The target is a 4'-phosphopantetheinyl transferase superfamily protein from the Telluria group of bacteria. Its binding site spans helices, strands and loops, mixing charged side chains with hydrophobic patches and a proline-rich stretch.

Target sequence: MKSLAVQRWPGPTPTPQDGIFAILIDTSGAPSPPGAASAPAPRGANAFPTPASGTGPQRDDARRQIRLAAREALAVVLRMPVTDITVASAPGTPPHMLLAGVKSRIGISFSHDDGYALAAINLHGPIGADIMRVQDIPDWQAVARDYLGPAIAAALQNTTNRPLAFTQAWTQREAALKCHAQQLSEWQAELTGTTISLILPAQNLAGHIHIGDKTA

The starting design is a helical minibinder of 63 residues: MSKEDKARFKLLLKLLKKWLDYLEVIDINSPAFKRFMKLAEKNKGDKEIQKQFKRFLKRIKKK

Folding the sequences together gives this model.
């Protein structure tokens, strides 16, 4: 697999490719105020009704939205109630999946940028994911040297669309770090595994996923 | 403040926010965080940078 098509959620039931699927949500819309009648929760072909939102002034709406979306999408893929699917996390630990309260080998990774949030799921193991708006970085050469490594920095010298190439390289590195459960750091070495580009249903947004070497 | 410093600050802030959302913590000993702090210090006179910097520090302290 060289690329993965990402679908908007809500939408049709995802069809995993080699056990991998990803969804994108629009987080730029404000939710209805608590206690007001809101539009019904989105329904895929057989989605369950969503409880009425009762959120107070807590923020993290995008974080909450993408986690709920991921549970909904995985629920329809696995044919399980959404209430049996939990995205668990603790400070310093990447998010992970619980199915009916039991830790699952199913990997999950999230990323947000400017009105969009992505969830990528690997039914077979760890995954890292990153999306980023394509943008010009005036100090790209120093940033690439420090964070992307010498091979990538050299490749960026000769590219015809440097903002895109830089963003692609950056999302590759971030996805790899997440897949290996590492924190943001300056470049030290290549990370093992396979990087897969995302085909995103949004303009000016680039992204990648990273999966471990593998099944053996 | 130089254009490069402003761009680098904004990029580091964006990345640190993404990692905070992902891990719910920031490693304050990391080179990325230290460089972010140095850029904020270097740009004390930039009101917008200081506003973003203080907002982010408040967010970290609530964790």
């Amino acid at each position: 697999m060289k690329s993965l098509a990402v679908q908007r959620w809500p939408g049709p039931t995802p069809t995993p490719q080699d056990g991998i699927f990803a969804i994108l949500i629009d987080t730029s819309g404000a939710p209805s105020p608590p206690g007001a009648a809101s539009a019904p929760a989105p329904r895929g072909a057989n989605a369950f009704p969503t409880p009425a939102s009762g959120t107070g002034p807590q923020r993290d709406d995008a974080r909450r939205q993408i986690r709920l979306a991921a549970r909904e999408a995985l629920a329809v893929v696995l044919r399980m109630p959404v209430t049996d699917i939990t995205v668990a996390s603790a400070p310093g630990t990447p998010p992970h999946m619980l199915l009916a309260g039991v830790k699952s080998r199913i990997g999950i990774s999230f990323s947000h940028d400017d009105g969009y949030a992505l969830a990528a799921i690997n039914l077979h193991g760890p995954i890292g994911a990153d999306i980023m708006r394509v943008q010009d970085i005036p100090d790209w050469q120093a940033v690439a040297r420090d964070y992307l490594g010498p091979a990538i920095a050299a490749a960026l010298q000769n590219t015809t669309n440097r903002p895109l190439a830089f963003t692609q390289a950056w999302t590759q590195r971030e996805a790899a770090l997440k897949c290996h459960a590492q924190q943001l750091s300056e470049w030290q070495a290549e990370l093992t595994g396979t990087t897969i580009s995302l085909i995103l249903p949004a303009q000016n947004l680039a992204g990648h996923i990273h999966i471990g070497d593998k099944t053996a | 403040m130089s254009k490069e410093d402003k761009a680098r600050f904004k990029l580091l802030l964006k990345l640190l926010k993404k990692w905070l959302d992902y891990l719910e913590v920031i490693d304050i000993n990391s080179p990325a965080f230290k460089r972010f702090m140095k850029l904020a210090e270097k740009n004390k006179g930039d009101k917008e940078i200081q506003k973003q910097f203080k907002r982010f520090l408040k967010r970290i302290k609530k964790k």

All structures and effects on binding here are a model's predictions, with no assay behind them. Each mutant is made from, and compared with, the parent sequence, meaning the best design so far.

Does binding survive Tyr22Phe/Pro31Leu intact? Yes, it is predicted to hold steady. Without its hydroxyl, the binder's ring at position 22 still rests against target Pro94, Pro95 and Lys178, and also reaches Ala181. Leu31 meets target Glu186 as the proline did. A tie is not carried forward, so the starting design remains the parent sequence.

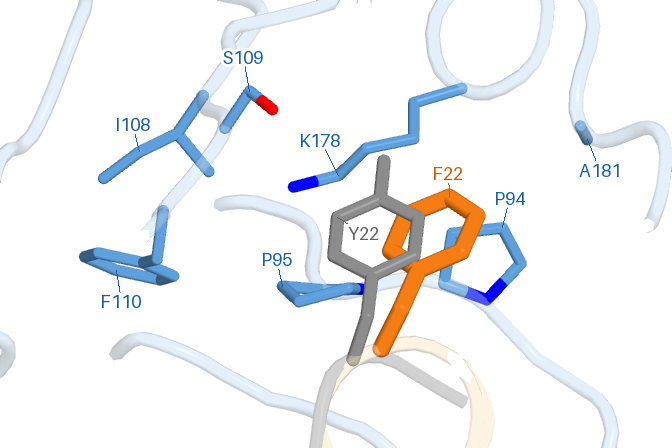
Tyr22Phe beside target Pro94, Pro95, Lys178 and Ala181, with the old side chain gray, the new one orange and target residues blue. Dashes in these pictures mark polar contacts in a single prediction; the text goes by what most predictions agree on, which may be fewer bonds.

Is binding to the target preserved in the Lys18Leu mutant? No, predicted binding is reduced. Binder Lys18 forms a salt bridge with target Asp130 and a hydrogen bond to the backbone of Ile131. Leucine can supply neither, which probably explains the loss, although the mutant cannot be placed reliably enough to read its contacts.

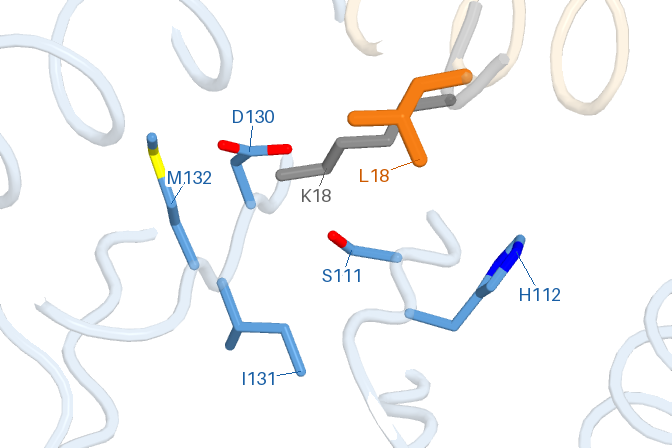
Lys18Leu near target Asp130, Ile131 and Met132.

Is binding preserved, improved, or reduced following Arg8Thr? Preserved, the model predicts. The binder trades a salt bridge to target Asp139 for a hydrogen bond to the same residue, and its Arg35 loses a salt bridge to target Glu186. Neither charge pair seems essential.

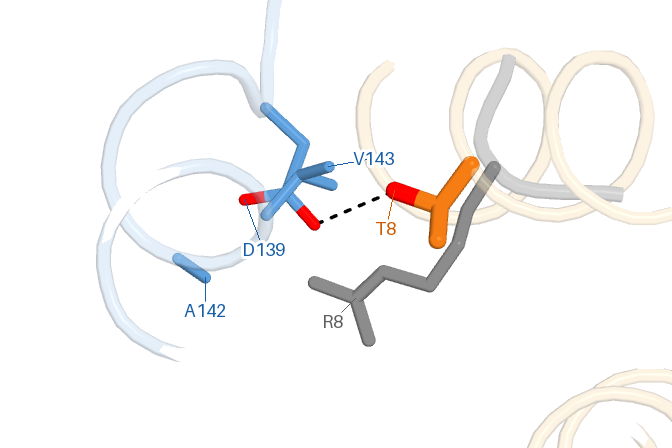
Arg8Thr with target Asp139, Ala142 and Val143.

True or false: relative to the parent sequence, Leu11Ile would favor binding. False; computed binding is about the same. Isoleucine keeps leucine's contact with target Val143 and adds Trp170, but rearranging a side chain of the same size brings no clear benefit.

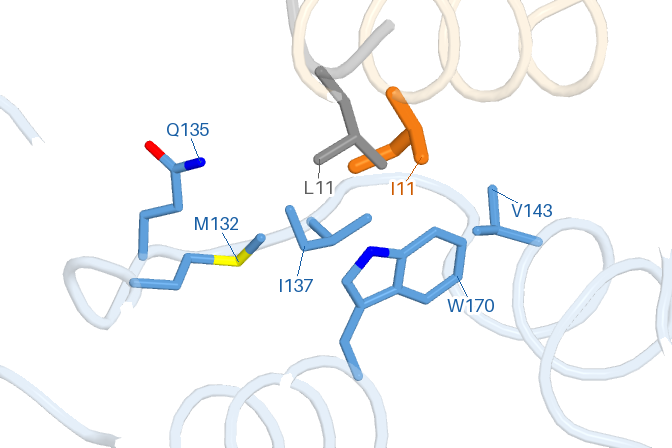
Leu11Ile among target Met132, Ile137, Val143 and Trp170.

Good or bad for binding: Tyr22His? Neither, by prediction. The smaller ring gives up target Pro95 while staying against Pro94 and Lys178, which suggests some freedom in the kind of ring this position carries.

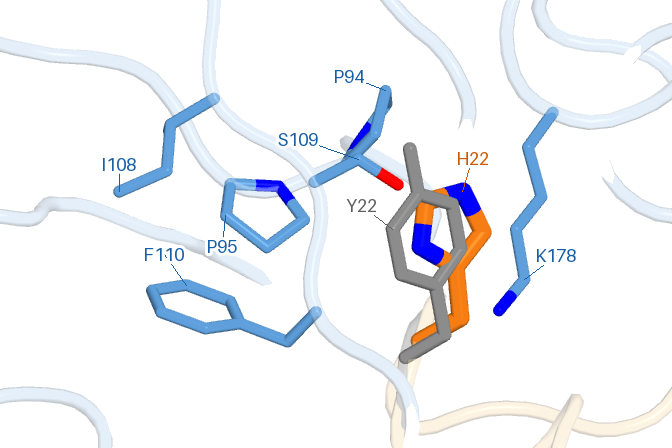
Tyr22His next to target Pro94, Pro95 and Lys178.

Consider Glu24Leu. Does it raise, lower, or preserve binding? It preserves modelled binding. In the loop after the binder's first helix, Glu24 makes a salt bridge with target Arg63, hydrogen-bonds to Ser89 and touches Pro91. Leucine merely leans on Arg63. Those polar bonds may be worth little overall, as often happens where water competes for them.

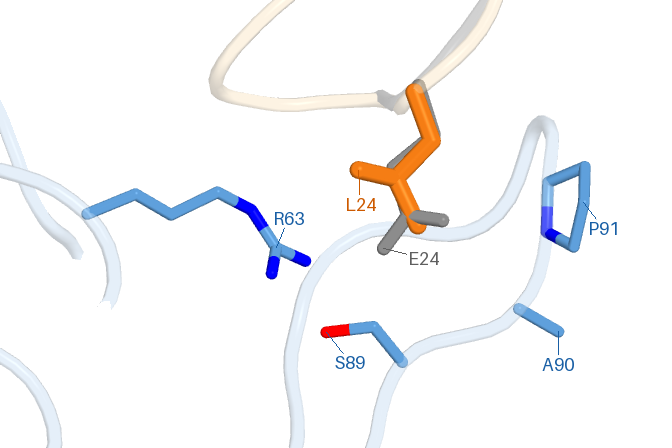
Glu24Leu with target Arg63, Ser89 and Pro91.

Does binding survive Leu12Tyr intact? Yes, with little predicted change. Leu12, on the binder's first helix, only grazes target Tyr147. Tyrosine makes fuller contact with it, yet earns no advantage.

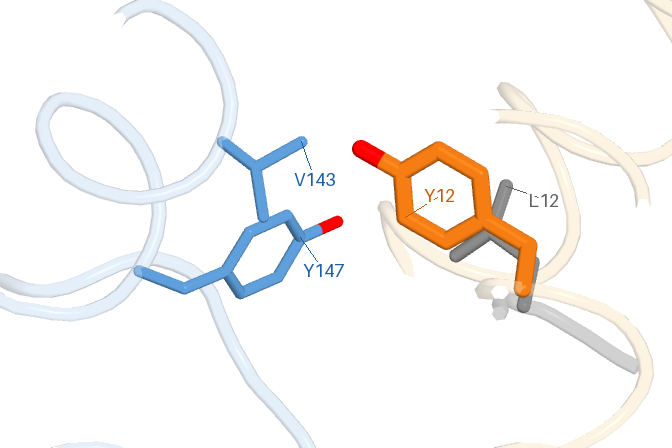
Leu12Tyr near target Val143 and Tyr147.

Is binding preserved in the Tyr22Asp/Pro31Val mutant? Yes, it is essentially preserved in the model. Asp22 leaves target Pro94 and Pro95, forming a salt bridge with Lys178 and hydrogen bonds with Ser111 and His112. It also sits near the like charge of target Asp130, and binder Leu23 loses its hold on target Gly92, Pro94 and Gln183. Val31 keeps the contact with target Glu186. Gains and losses may cancel.

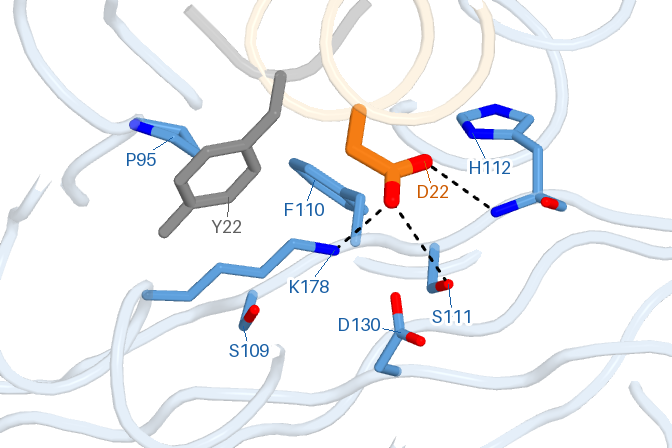
Tyr22Asp among target Ser111, His112, Asp130 and Lys178.

Is binding preserved, improved, or reduced following Asp21Ser? It is expected to be preserved. The backbone of binder Asp21 hydrogen-bonds to target Arg63, whereas serine only brushes Arg63 and His112. That bond appears dispensable.

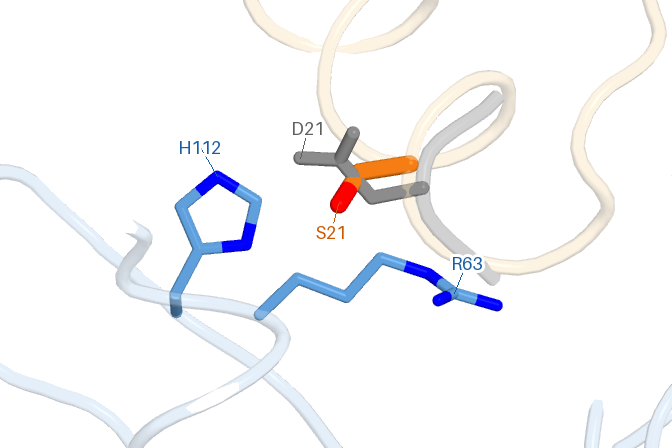
Asp21Ser with target Arg63 and His112.

True or false: Ala7Gln/Leu15Met would favor binding. False; predicted binding is unaffected. Gln7 lies against target Pro138 as alanine did, while flexible Met15 keeps leucine's contact with target Trp170 and extends to Met132. The parent sequence is still the starting design.

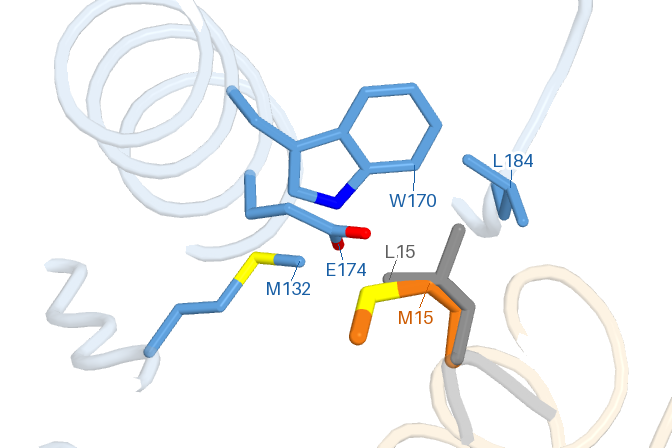
Leu15Met near target Met132, Trp170 and Leu184.

Good or bad for binding: Arg8Ile/Ala32Leu? Good, the model predicts. Ile8 replaces the salt bridge to target Asp139 with packing against Asp139 and Val143, while binder Leu11 loses touch with Val143. On the second helix, Leu32 keeps alanine's contact with target Leu184 and adds Tyr147. Burying more nonpolar surface is a plausible cause, though neither substitution can be credited alone. Both enter the parent sequence.

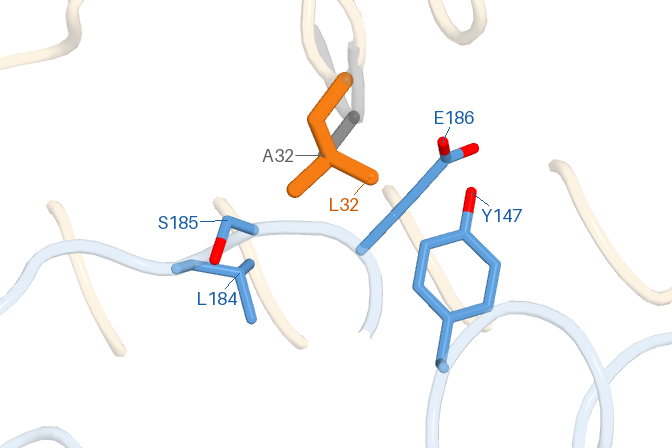
Ala32Leu beside target Tyr147 and Leu184.

Consider Leu11Phe. Does it raise, lower, or preserve binding? It raises predicted binding. In the current parent sequence, Leu11 touches target Phe166 and Trp170. Phenylalanine keeps these and reaches Met132, Gln135, Ile137 and Val143. Its broad ring seems to fill a largely hydrophobic pocket that leucine, and isoleucine earlier, occupy only in part. Phe11 is carried forward.

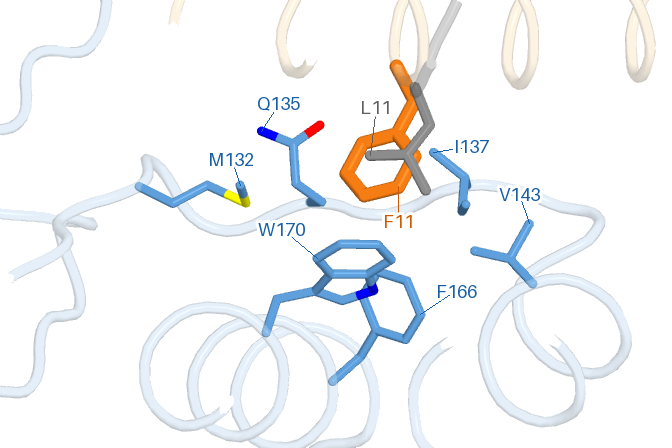
Leu11Phe among target Met132, Gln135, Ile137, Val143, Phe166 and Trp170.

Does binding survive Val25Pro intact? No, it is predicted to weaken sharply. Either residue in this binder loop touches target Pro91. Nearby, binder Glu24 swaps its hydrogen bond to target Ser89 for a backbone bond to Gly92, and binder Leu23 gains contact with target Thr93. These shifts do not explain so large a drop; proline's restricted backbone may strain the loop.

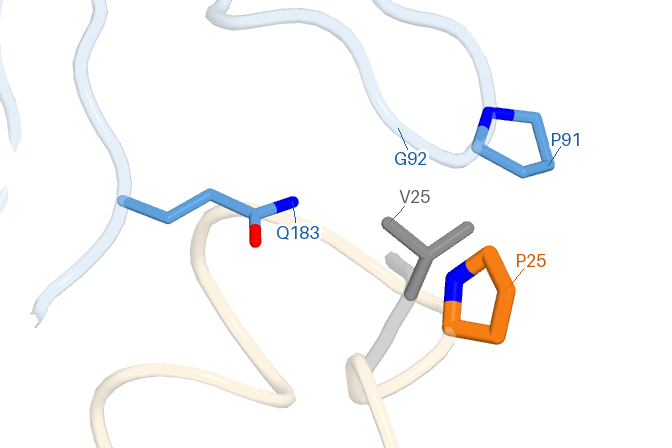
Val25Pro with target Pro91, Gly92 and Gln183.

Is binding preserved in the single Tyr22Asp mutant? No, computed binding is reduced. Aspartate again pairs with target Lys178, abandons Pro94 and Pro95, and approaches negatively charged Asp130. This time it makes no hydrogen bonds to target Ser111 or His112, and binder Trp19 loses its bond to target Glu174. That may explain the contrast with the earlier tie, but that mutant also carried Pro31Val and had a different parent sequence.

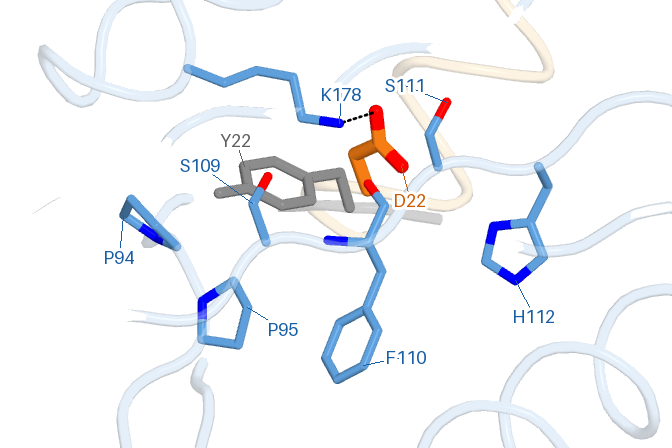
Tyr22Asp near target Pro94, Pro95, Ser111 and Lys178.

Is binding preserved, improved, or reduced following Arg35Asn? Preserved, according to the model. In this parent sequence, Arg35 on the second helix forms salt bridges with target Asp139 and Asp146. Asparagine gives them up and just skims Tyr147, so these charge pairs seem to add little.

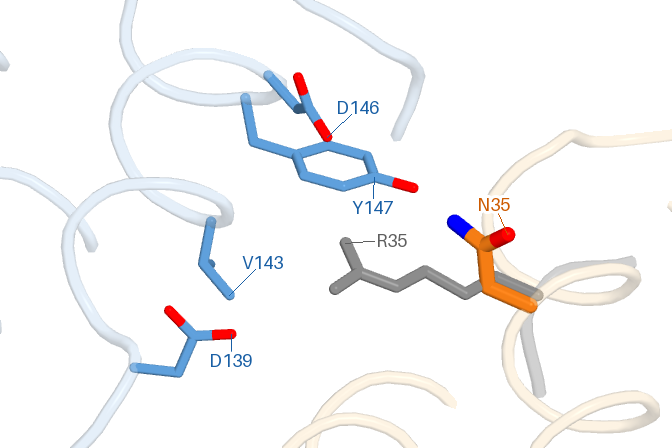
Arg35Asn with target Asp139, Asp146 and Tyr147.

True or false: relative to the parent sequence, Pro31Ser would favor binding. True, as predicted by the model. Serine retains the contact with target Glu186 and adds a hydrogen bond to Tyr147, while binder Ile8 gains contact with target Ile137. The hydroxyl may be what matters, since proline lacks one, as do the leucine and valine tried in earlier double mutants. Ser31 joins the parent sequence.

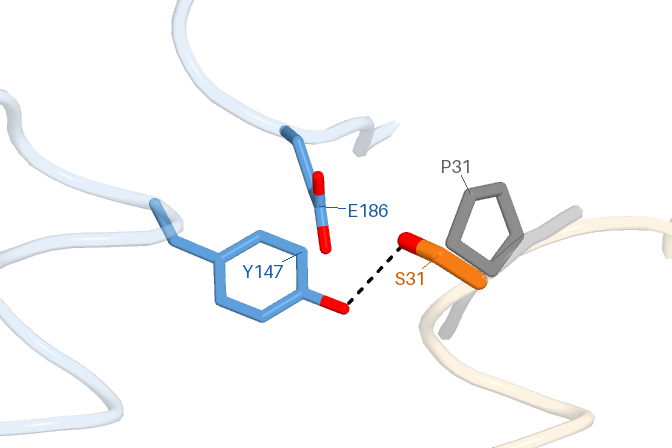
Pro31Ser beside target Tyr147 and Glu186.

Good or bad for binding: Leu23Asp? Bad, by prediction. At the end of the binder's first helix, Leu23 nestles against target Pro94 and Gln183. Aspartate keeps the backbone bond to target Gly92 but turns toward Ser89, Ala90 and Pro91, gaining a hydrogen bond to Ser89 and a salt bridge with Arg63. Binder Leu15 also loses target Leu184. The new polar bonds apparently fail to repay the lost packing.

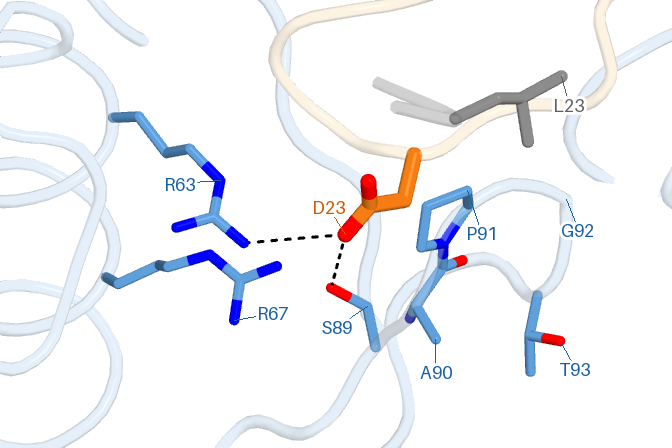
Leu23Asp near target Arg63, Ser89, Pro91 and Gly92.

Consider Ile8Trp/Leu32Trp. Does it raise, lower, or preserve binding? It lowers modelled binding. Trp8 keeps target Ile137 and exchanges Asp139 for Val143. Trp32 still touches target Tyr147 and Leu184, but the hydrogen bond from its backbone to Tyr147 is gone. The rings may be too bulky, though either substitution could be responsible, and neither is kept.

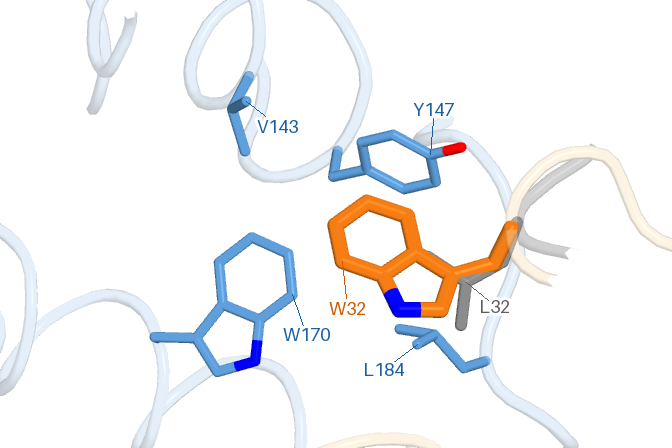
Leu32Trp with target Tyr147, Trp170 and Leu184.

The best design overall carries Arg8Ile/Leu11Phe/Pro31Ser/Ala32Leu. It is predicted to bind far better than the starting design, and its interface is modelled with confidence.

Final sequence: MSKEDKAIFKFLLKLLKKWLDYLEVIDINSSLFKRFMKLAEKNKGDKEIQKQFKRFLKRIKKK

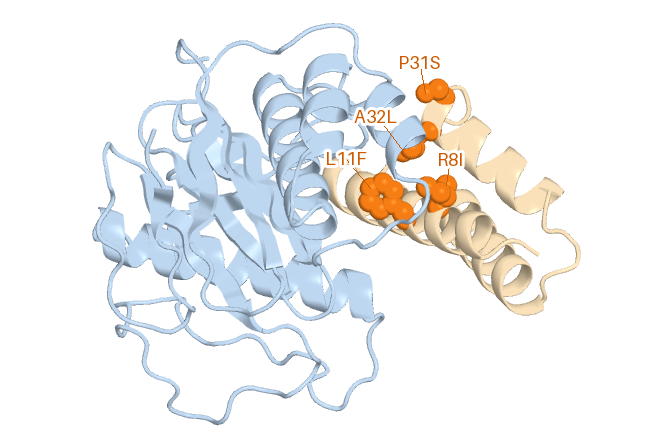
The whole final complex, with the target pale blue, the binder pale orange and the side chains that differ from the start as orange spheres.

Against this target, the predictions favor a first helix with well-fitted hydrophobic side chains: phenylalanine at 11 for the pocket around target Phe166 and Trp170, leucine or methionine at 15, a ring at 22 and leucine at 23 beside target Pro94. They also favor lysine at 18 to pair with target Asp130. Binder Trp19 packs extensively and bonds to target Glu174, though no mutant tests it. On the second helix, they favor a small hydrogen-bonding residue at 31 for target Tyr147, and leucine at 32 in combination with isoleucine at 8 on the first.

Binder positions 21, 24 and 35 can each lose their charge at little predicted cost. The changes the predictions discourage are leucine at 18, aspartate at 23 or on its own at 22, tryptophans at 8 and 32 together, and above all proline at 25.